Substitutions in a minibinder against yeast Regulation of enolase protein 1

The target is Regulation of enolase protein 1 from Saccharomyces cerevisiae, or possibly one domain of it. Its site consists mostly of strands and adjoining loops, faced by two helices of a 94-residue minibinder.

Target sequence: MVESKNTELSQGTWLNKPKSVFQEAGKVTLETDEKTDFWRETFYGFTRDSGHFLGVETGSAFTAQVRVQGSYESLYDQAGIMVRIDDGHWLKAGIEISDGHAMLSSVLTNGKSDWSTAVYGGNARDFWLRVTVEKGVLRIQVSSDKKTWPLVRLAPFPTSDHYLVGPMACTPERGGLKVTFSEWSLTAPLGKALHDLS

Starting binder: RPETEADVDAELARREREELRFFKQAVAGAKRRYAQRVAAARKNGKGGADLEKRLEKARKRLEFVLAFIVLQYKQRIKAWRDDARKRKRAVRAQ

Modelled complex:
Amino acid sequence: MVESKNTELSQGTWLNKPKSVFQEAGKVTLETDEKTDFWRETFYGFTRDSGHFLGVETGSAFTAQVRVQGSYESLYDQAGIMVRIDDGHWLKAGIEISDGHAMLSSVLTNGKSDWSTAVYGGNARDFWLRVTVEKGVLRIQVSSDKKTWPLVRLAPFPTSDHYLVGPMACTPERGGLKVTFSEWSLTAPLGKALHDLS
Amino acid sequence: RPETEADVDAELARREREELRFFKQAVAGAKRRYAQRVAAARKNGKGGADLEKRLEKARKRLEFVLAFIVLQYKQRIKAWRDDARKRKRAVRAQ
């Protein structure tokens, strides 16, 4: 059974809808609110659930893909994709600014946050992100050209009959990051081998 | 011009109405998608146990999305009320 109309961003539900957001055919443009974040306990001791997330409902397995264009400036400015079951079980992944460098960043939260980063050598202001969840496994890929999709992270992730997945943005140290999300797709898992970079 | 407690209360009321509007819209969207899934199950599914399974899956998905919508609403209302309380304390200290 095909749910193609229900996979559009227009069918999503906001968590912490930004004060400044504009949606048009196939695009979402937002400006982040002040001091927004997603984090659960690890190292800092705090839990924050104030980040922006547009969640599109999906079943038990999927590939989500989006183009992200952002005007990163401050420490921890970040934008990408979130996959969410509930407030204690989620992923946020994308590009995040740290010490003047663009970082491929993911936070996998299963009760508490598990953070992974690596330097991103591509254009942080214009990139593509792909996330696949299937049979208790989460796969994150990034692309600078929409042709080659290096694997960023592979991790266990709780199985669920349903997930919410969609655009995510946070600015823990300020507000005013402008981000455009475009070229959104939400489909059945692509079914590619882990070494397949296409 | 310094804000008053009445100014804070008026803004809170406006924000609560806006949050309720978003909540109602999200619920309506979730119910529309649920109805589409029920109609699809009845149109293209076999009867009996297969239909019951598809309907149960549609119900569980609706429940999942509604829980998320309720969480968002509760978090936003609490945030607005906490902000109003903080601002009224500041007004009283002037």
């Amino acid at each position: 059974m095909v749910e193609s109309k229900n996979t559009e961003l227009s069918q999503g539900t906001w968590l912490n809808k930004p004060k400044s957001v504009f949606q048009e055919a196939g695009k979402v443009t937002l400006e982040t609110d002040e001091k927004t974040d997603f984090w659960r306990e690890t190292f800092y001791g705090f839990t924050r659930d104030s980040g922006h997330f547009l969640g599109v409902e999906t079943g038990s397995a999927f590939t989500a893909q989006v183009r992200v264009q952002g005007s990163y400036e401050s420490l921890y400015d970040q934008a990408g994709i979130m996959v969410r079951i509930d407030d204690g079980h989620w992923l946020k992944a994308g590009i995040e600014i740290s010490d003047g460098h663009a970082m491929l960043s993911s936070v996998l939260t299963n009760g508490k946050s598990d953070w992974s980063t690596a330097v991103y050598g591509g254009n942080a202001r214009d990139f593509w992100l792909r996330v696949t969840v299937e049979k208790g496994v989460l796969r994150i890929q990034v692309s600078s050209d929409k042709k080659t999709w290096p694997l960023v992270r592979l991790a266990p992730f709780p199985t669920s009959d349903h997930y919410l997945v969609g655009p995510m943005a946070c600015t823990p140290e300020r507000g005013g990051l402008k981000v455009t999300f475009s070229e959104w797709s939400l489909t059945a898992p692509l079914g590619k081998a882990l070494h397949d970079l296409s | 011009r310094p804000e008053t407690e009445a100014d804070v209360d008026a803004e809170l009321a406006r924000r609560e109405r806006e949050e309720l509007r978003f909540f109602k819209q999200a619920v309506a969207g979730a119910k529309r998608r649920y109805a589409q899934r029920v109609a699809a199950a009845r149109k293209n599914g076999k009867g009996g146990a297969d239909l019951e399974k598809r309907l149960e899956k549609a119900r569980k998905r609706l429940e999942f999305v509604l829980a998320f919508i309720v969480l968002q609403y509760k978090q936003r209302i609490k945030a607005w009320r906490d902000d109003a309380r903080k601002r009224k304390r500041a007004v009283r200290a002037q």

All structures and outcomes here are computed predictions, with no binding measured. Each binder mutant is built on and compared with the baseline, the best design so far, and its substitutions carry forward only if it becomes the new baseline.

Q: Binder A26, in the first helix, grazes target T13, while A79, in the second, has no stable contact. Following A26N+A79N, how does the binder compare with the baseline?

A: It is predicted to bind comparably. N26 rests against target T13 and hydrogen-bonds to the W14 backbone, apparently adding little, while N79 finds no partner.

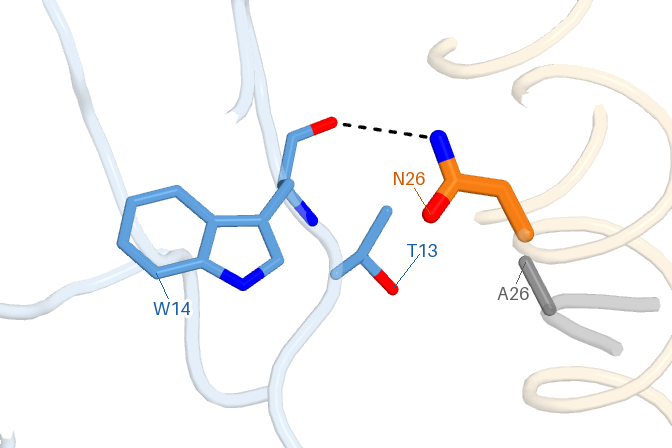
A26N beside target T13 and W14, with the old side chain gray, the new one orange and target residues blue. Dashes in these pictures mark polar contacts in a single prediction; a bond that most other predictions lack is treated as absent in the text.

Q: Binder R76, in the second helix, only brushes target N16. Would skipping A26N+R76N+A79N mean missing a better binder?

A: Yes, it is predicted to bind better and becomes the baseline. N76 hydrogen-bonds to the backbone of target W14, N16 and K17, and N79 now bonds to target N16. Only R76N separates this mutant from the previous one, so removing the long arginine may let this region settle against the target.

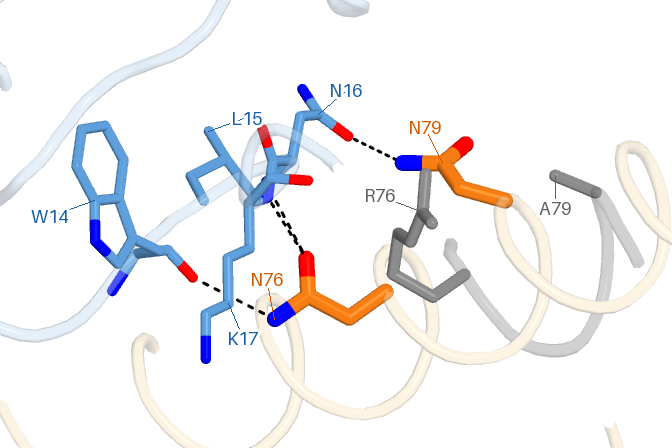
R76N+A79N with target W14, L15, N16 and K17.

Q: Binder N26 and N79 touch target T13 and N16, respectively, and R61, in the second helix, forms salt bridges with target E3 and E57. What is the predicted effect of N26S+R61L+N79M?

A: Negative. L61 lies against target E57 and H162 without salt bridges, S26 hardly reaches target T13, and M79 has no lasting contact. Lost polar interactions are a plausible cause, though no substitution is isolated.

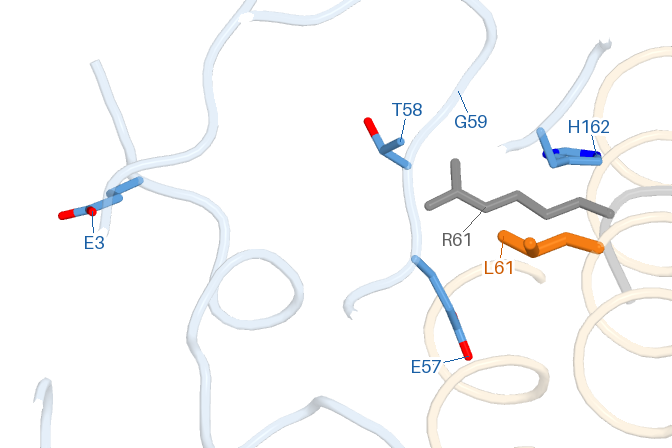
R61L with target E3, E57, T58 and H162.

Q: Binder V65, in the second helix, sits against target E57, and N79 bonds to target N16. Does V65K+N79M weaken the interaction?

A: Yes, predicted binding is far weaker. No reliable pose emerges, so new contacts are unknown. Lysine may be too long here despite its attractive charge, and methionine cannot replace asparagine's hydrogen bond.

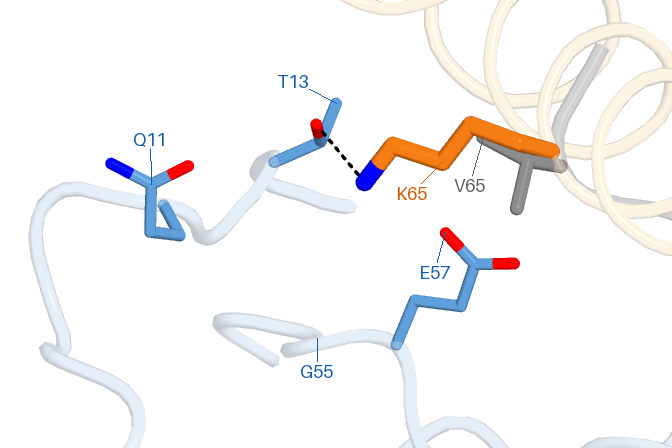
V65K with target Q11, T13, G55 and E57.

Q: Along the binder's second helix, K57 grazes target H162, F64 contacts target I85, H162, Y163 and L164, and F68 covers target L15, F53, G55 and L164. Is K57F+F64S+F68T beneficial, detrimental or neutral?

A: Strongly detrimental in the prediction, with no dependable placement of the binder. Small polar side chains probably cannot replace two rings on this largely hydrophobic patch, although K57F may contribute.

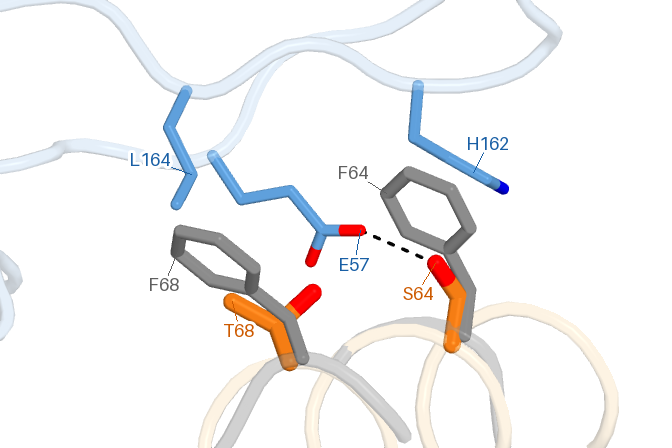
F64S+F68T near target E57, H162 and L164, with the old binder laid onto the new pose.

Q: Binder R61 pairs with target E3 and E57, and N76 bonds to the target backbone. How does R61H+N76G compare with the baseline?

A: It is predicted to bind far better and becomes the baseline. The pose shifts: H61 hydrogen-bonds to target E57 and touches H162, G76 has no stable contact, and binder R37 loses its salt bridges. These contacts do not explain the gain.

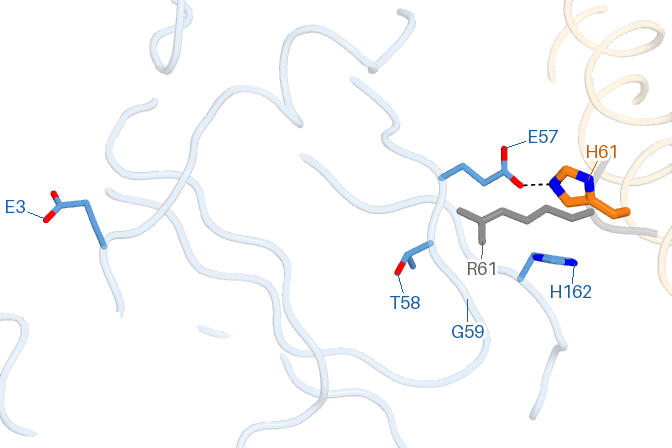
R61H with target E3, E57, T58 and H162.

Q: In the binder's second helix, L71 and Q75 lean on target L15, and Q75 hydrogen-bonds to target N16 and the D49 backbone. Would skipping L71N+Q75S mean missing a better binder?

A: No, predicted binding declines sharply, leaving no trustworthy pose. Serine is probably too short to span glutamine's partners, and asparagine offers less hydrophobic surface than leucine.

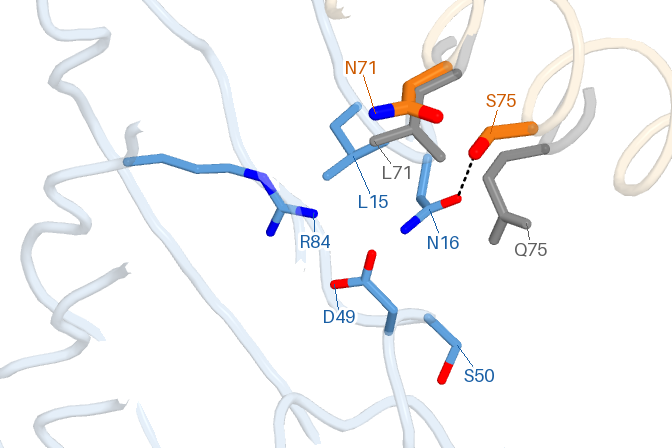
L71N+Q75S with target L15, N16, D49 and R84.

Q: Binder R37, in the first helix, now just reaches target H162, and V65 grazes target E57. What is the predicted effect of R37T+V65H?

A: Negative. T37 has no lasting contact, while H65 presses against target E57 and hydrogen-bonds to it. Binder D83 loses contact with target K19, so the bulkier histidine may disturb the helix's seating, though R37T could also matter.

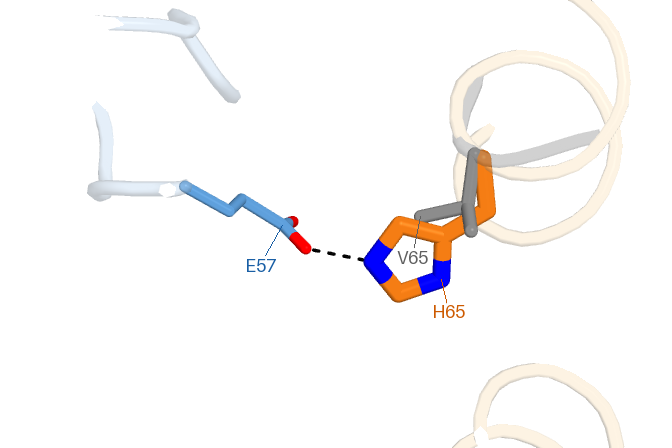
V65H with target E57.

Q: Binder H61 hydrogen-bonds to target E57, and Q72, on the same helix, to target T13 and W14. Does H61R+Q72A weaken the interaction?

A: No, the modelled interaction tightens, making this the baseline. The restored R61 forms a salt bridge with target E57 and contacts T58 and H162, while A72 only skims the target. Charge pairing may help, or alanine may allow a closer fit, since binder F22, N26 and R33 all gain contacts.

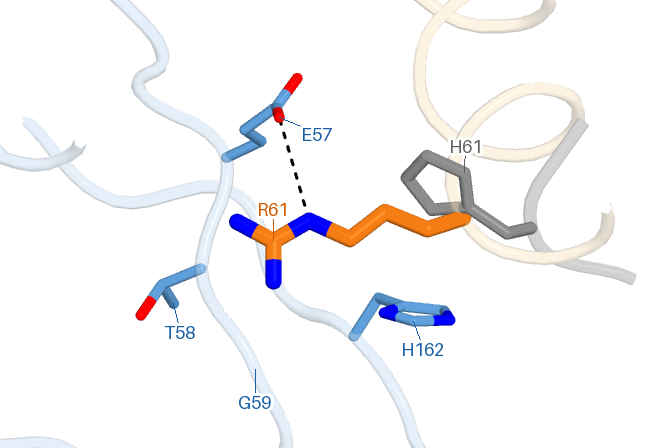
H61R with target E57, T58, G59 and H162.

Q: Binder I69, in the second helix, rests on target T13, while Q75 touches target L15 and bonds to N16 and D49. Which label fits I69Y+Q75L: beneficial, detrimental or neutral?

A: Detrimental, as predicted binding falls. Y69 still touches target T13 and L75 still touches target L15, but leucine cannot make glutamine's hydrogen bonds. Their loss is a likely cause, consistent with the mutant containing Q75S.

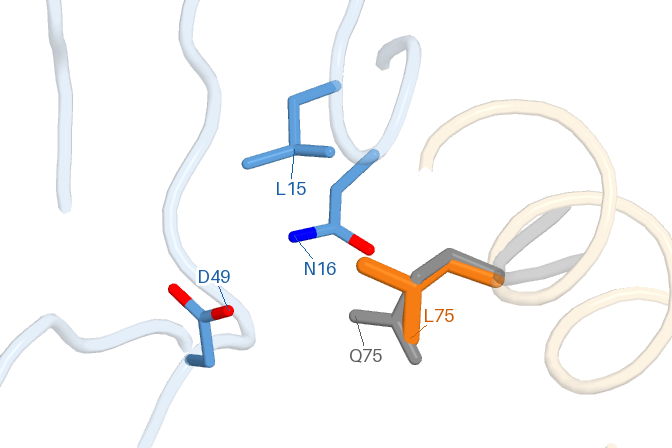
Q75L with target L15, N16 and D49.

Q: Binder Q36, in the first helix, has no regular partner, and W80, in the second, lies against target K19. Following Q36E+W80Y, how does binding compare?

A: It is predicted to be comparable. E36 stays unengaged and Y80 keeps the contact with target K19, suggesting that either aromatic ring serves.

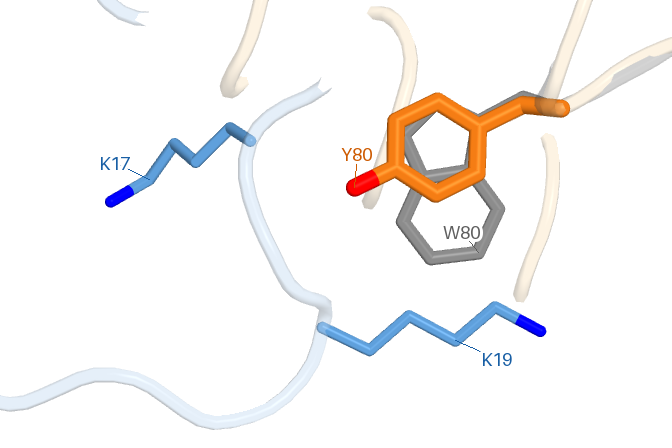
W80Y with target K17 and K19.

Q: Binder F68 covers the patch around target L15 and F53, and D83, further along its helix, forms a salt bridge with target K19. Would skipping F68Y+D83Y mean missing a better binder?

A: No, it is expected to bind about the same. Y68 keeps the ring contacts and adds hydrogen bonds to the backbone of target T13 and L15, while Y83 trades the salt bridge for packing. The effects may cancel, or both may be small.

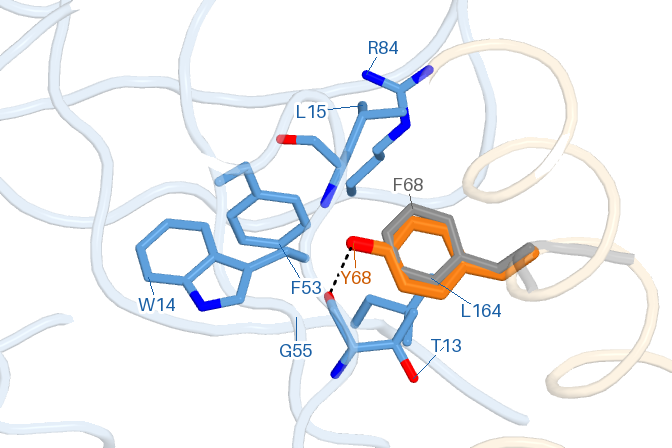
F68Y with target T13, L15, F53, G55 and L164.

Q: Binder L71 lightly touches target L15 and R84, and D82, on the same helix, has no stable contact. What is the predicted effect of L71K+D82E?

A: Neutral. K71 lies against target L15 and forms salt bridges with D49 and D87, but repulsion from target R84 may offset them. E82 remains without a partner.

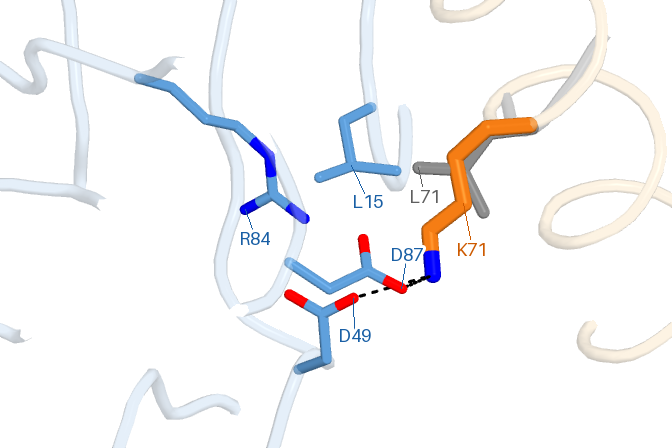
L71K with target L15, D49, R84 and D87.

Q: From the binder's first helix, R33 and R37 both form salt bridges with target E57, and R33 also touches target Q11. Does R33N+R37I weaken the interaction?

A: Yes, it weakens the predicted interaction. Neither N33 nor I37 holds a target contact, probably because these shorter, uncharged side chains lack arginine's reach and attraction to glutamate.

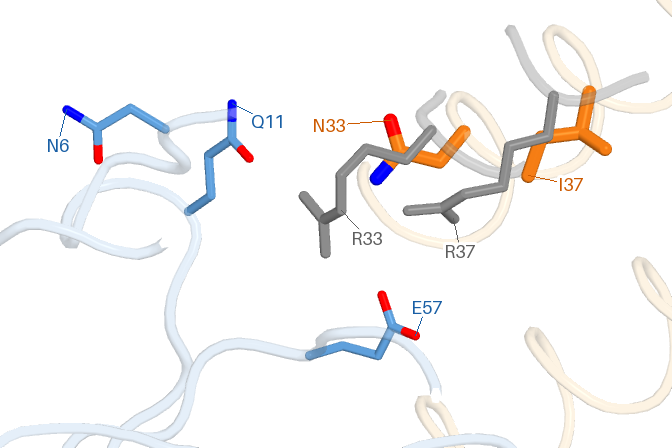
R33N+R37I with target N6, Q11 and E57.

The best design overall is the baseline reached with H61R+Q72A. It differs from the start by A26N+Q72A+R76G+A79N and is predicted to bind far better.

Final binder: RPETEADVDAELARREREELRFFKQNVAGAKRRYAQRVAAARKNGKGGADLEKRLEKARKRLEFVLAFIVLAYKQGIKNWRDDARKRKRAVRAQ

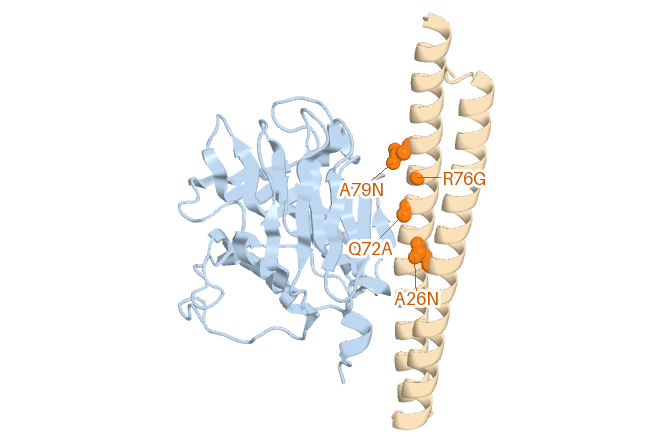
The final complex, with the target pale blue, the binder pale orange and side chains that differ from the start as orange spheres.

Against this target, the predictions favor aromatic rings at binder positions 64 and 68 over the hydrophobic patch, and arginines at 33, 37 and 61 around target E57. They also favor hydrogen-bonding amides at binder 75 and 79 beside target N16, a compact valine at 65, and small residues at 72 and 76. Most of these preferences are inferred from combined substitutions. Tyrosine appears tolerated at binder 68 and 80, as does lysine at 71. The predictions argue against small polar replacements for the central rings, longer side chains at 65, removing both first-helix arginines from target E57, and giving up the hydrogen bonds of binder Q75.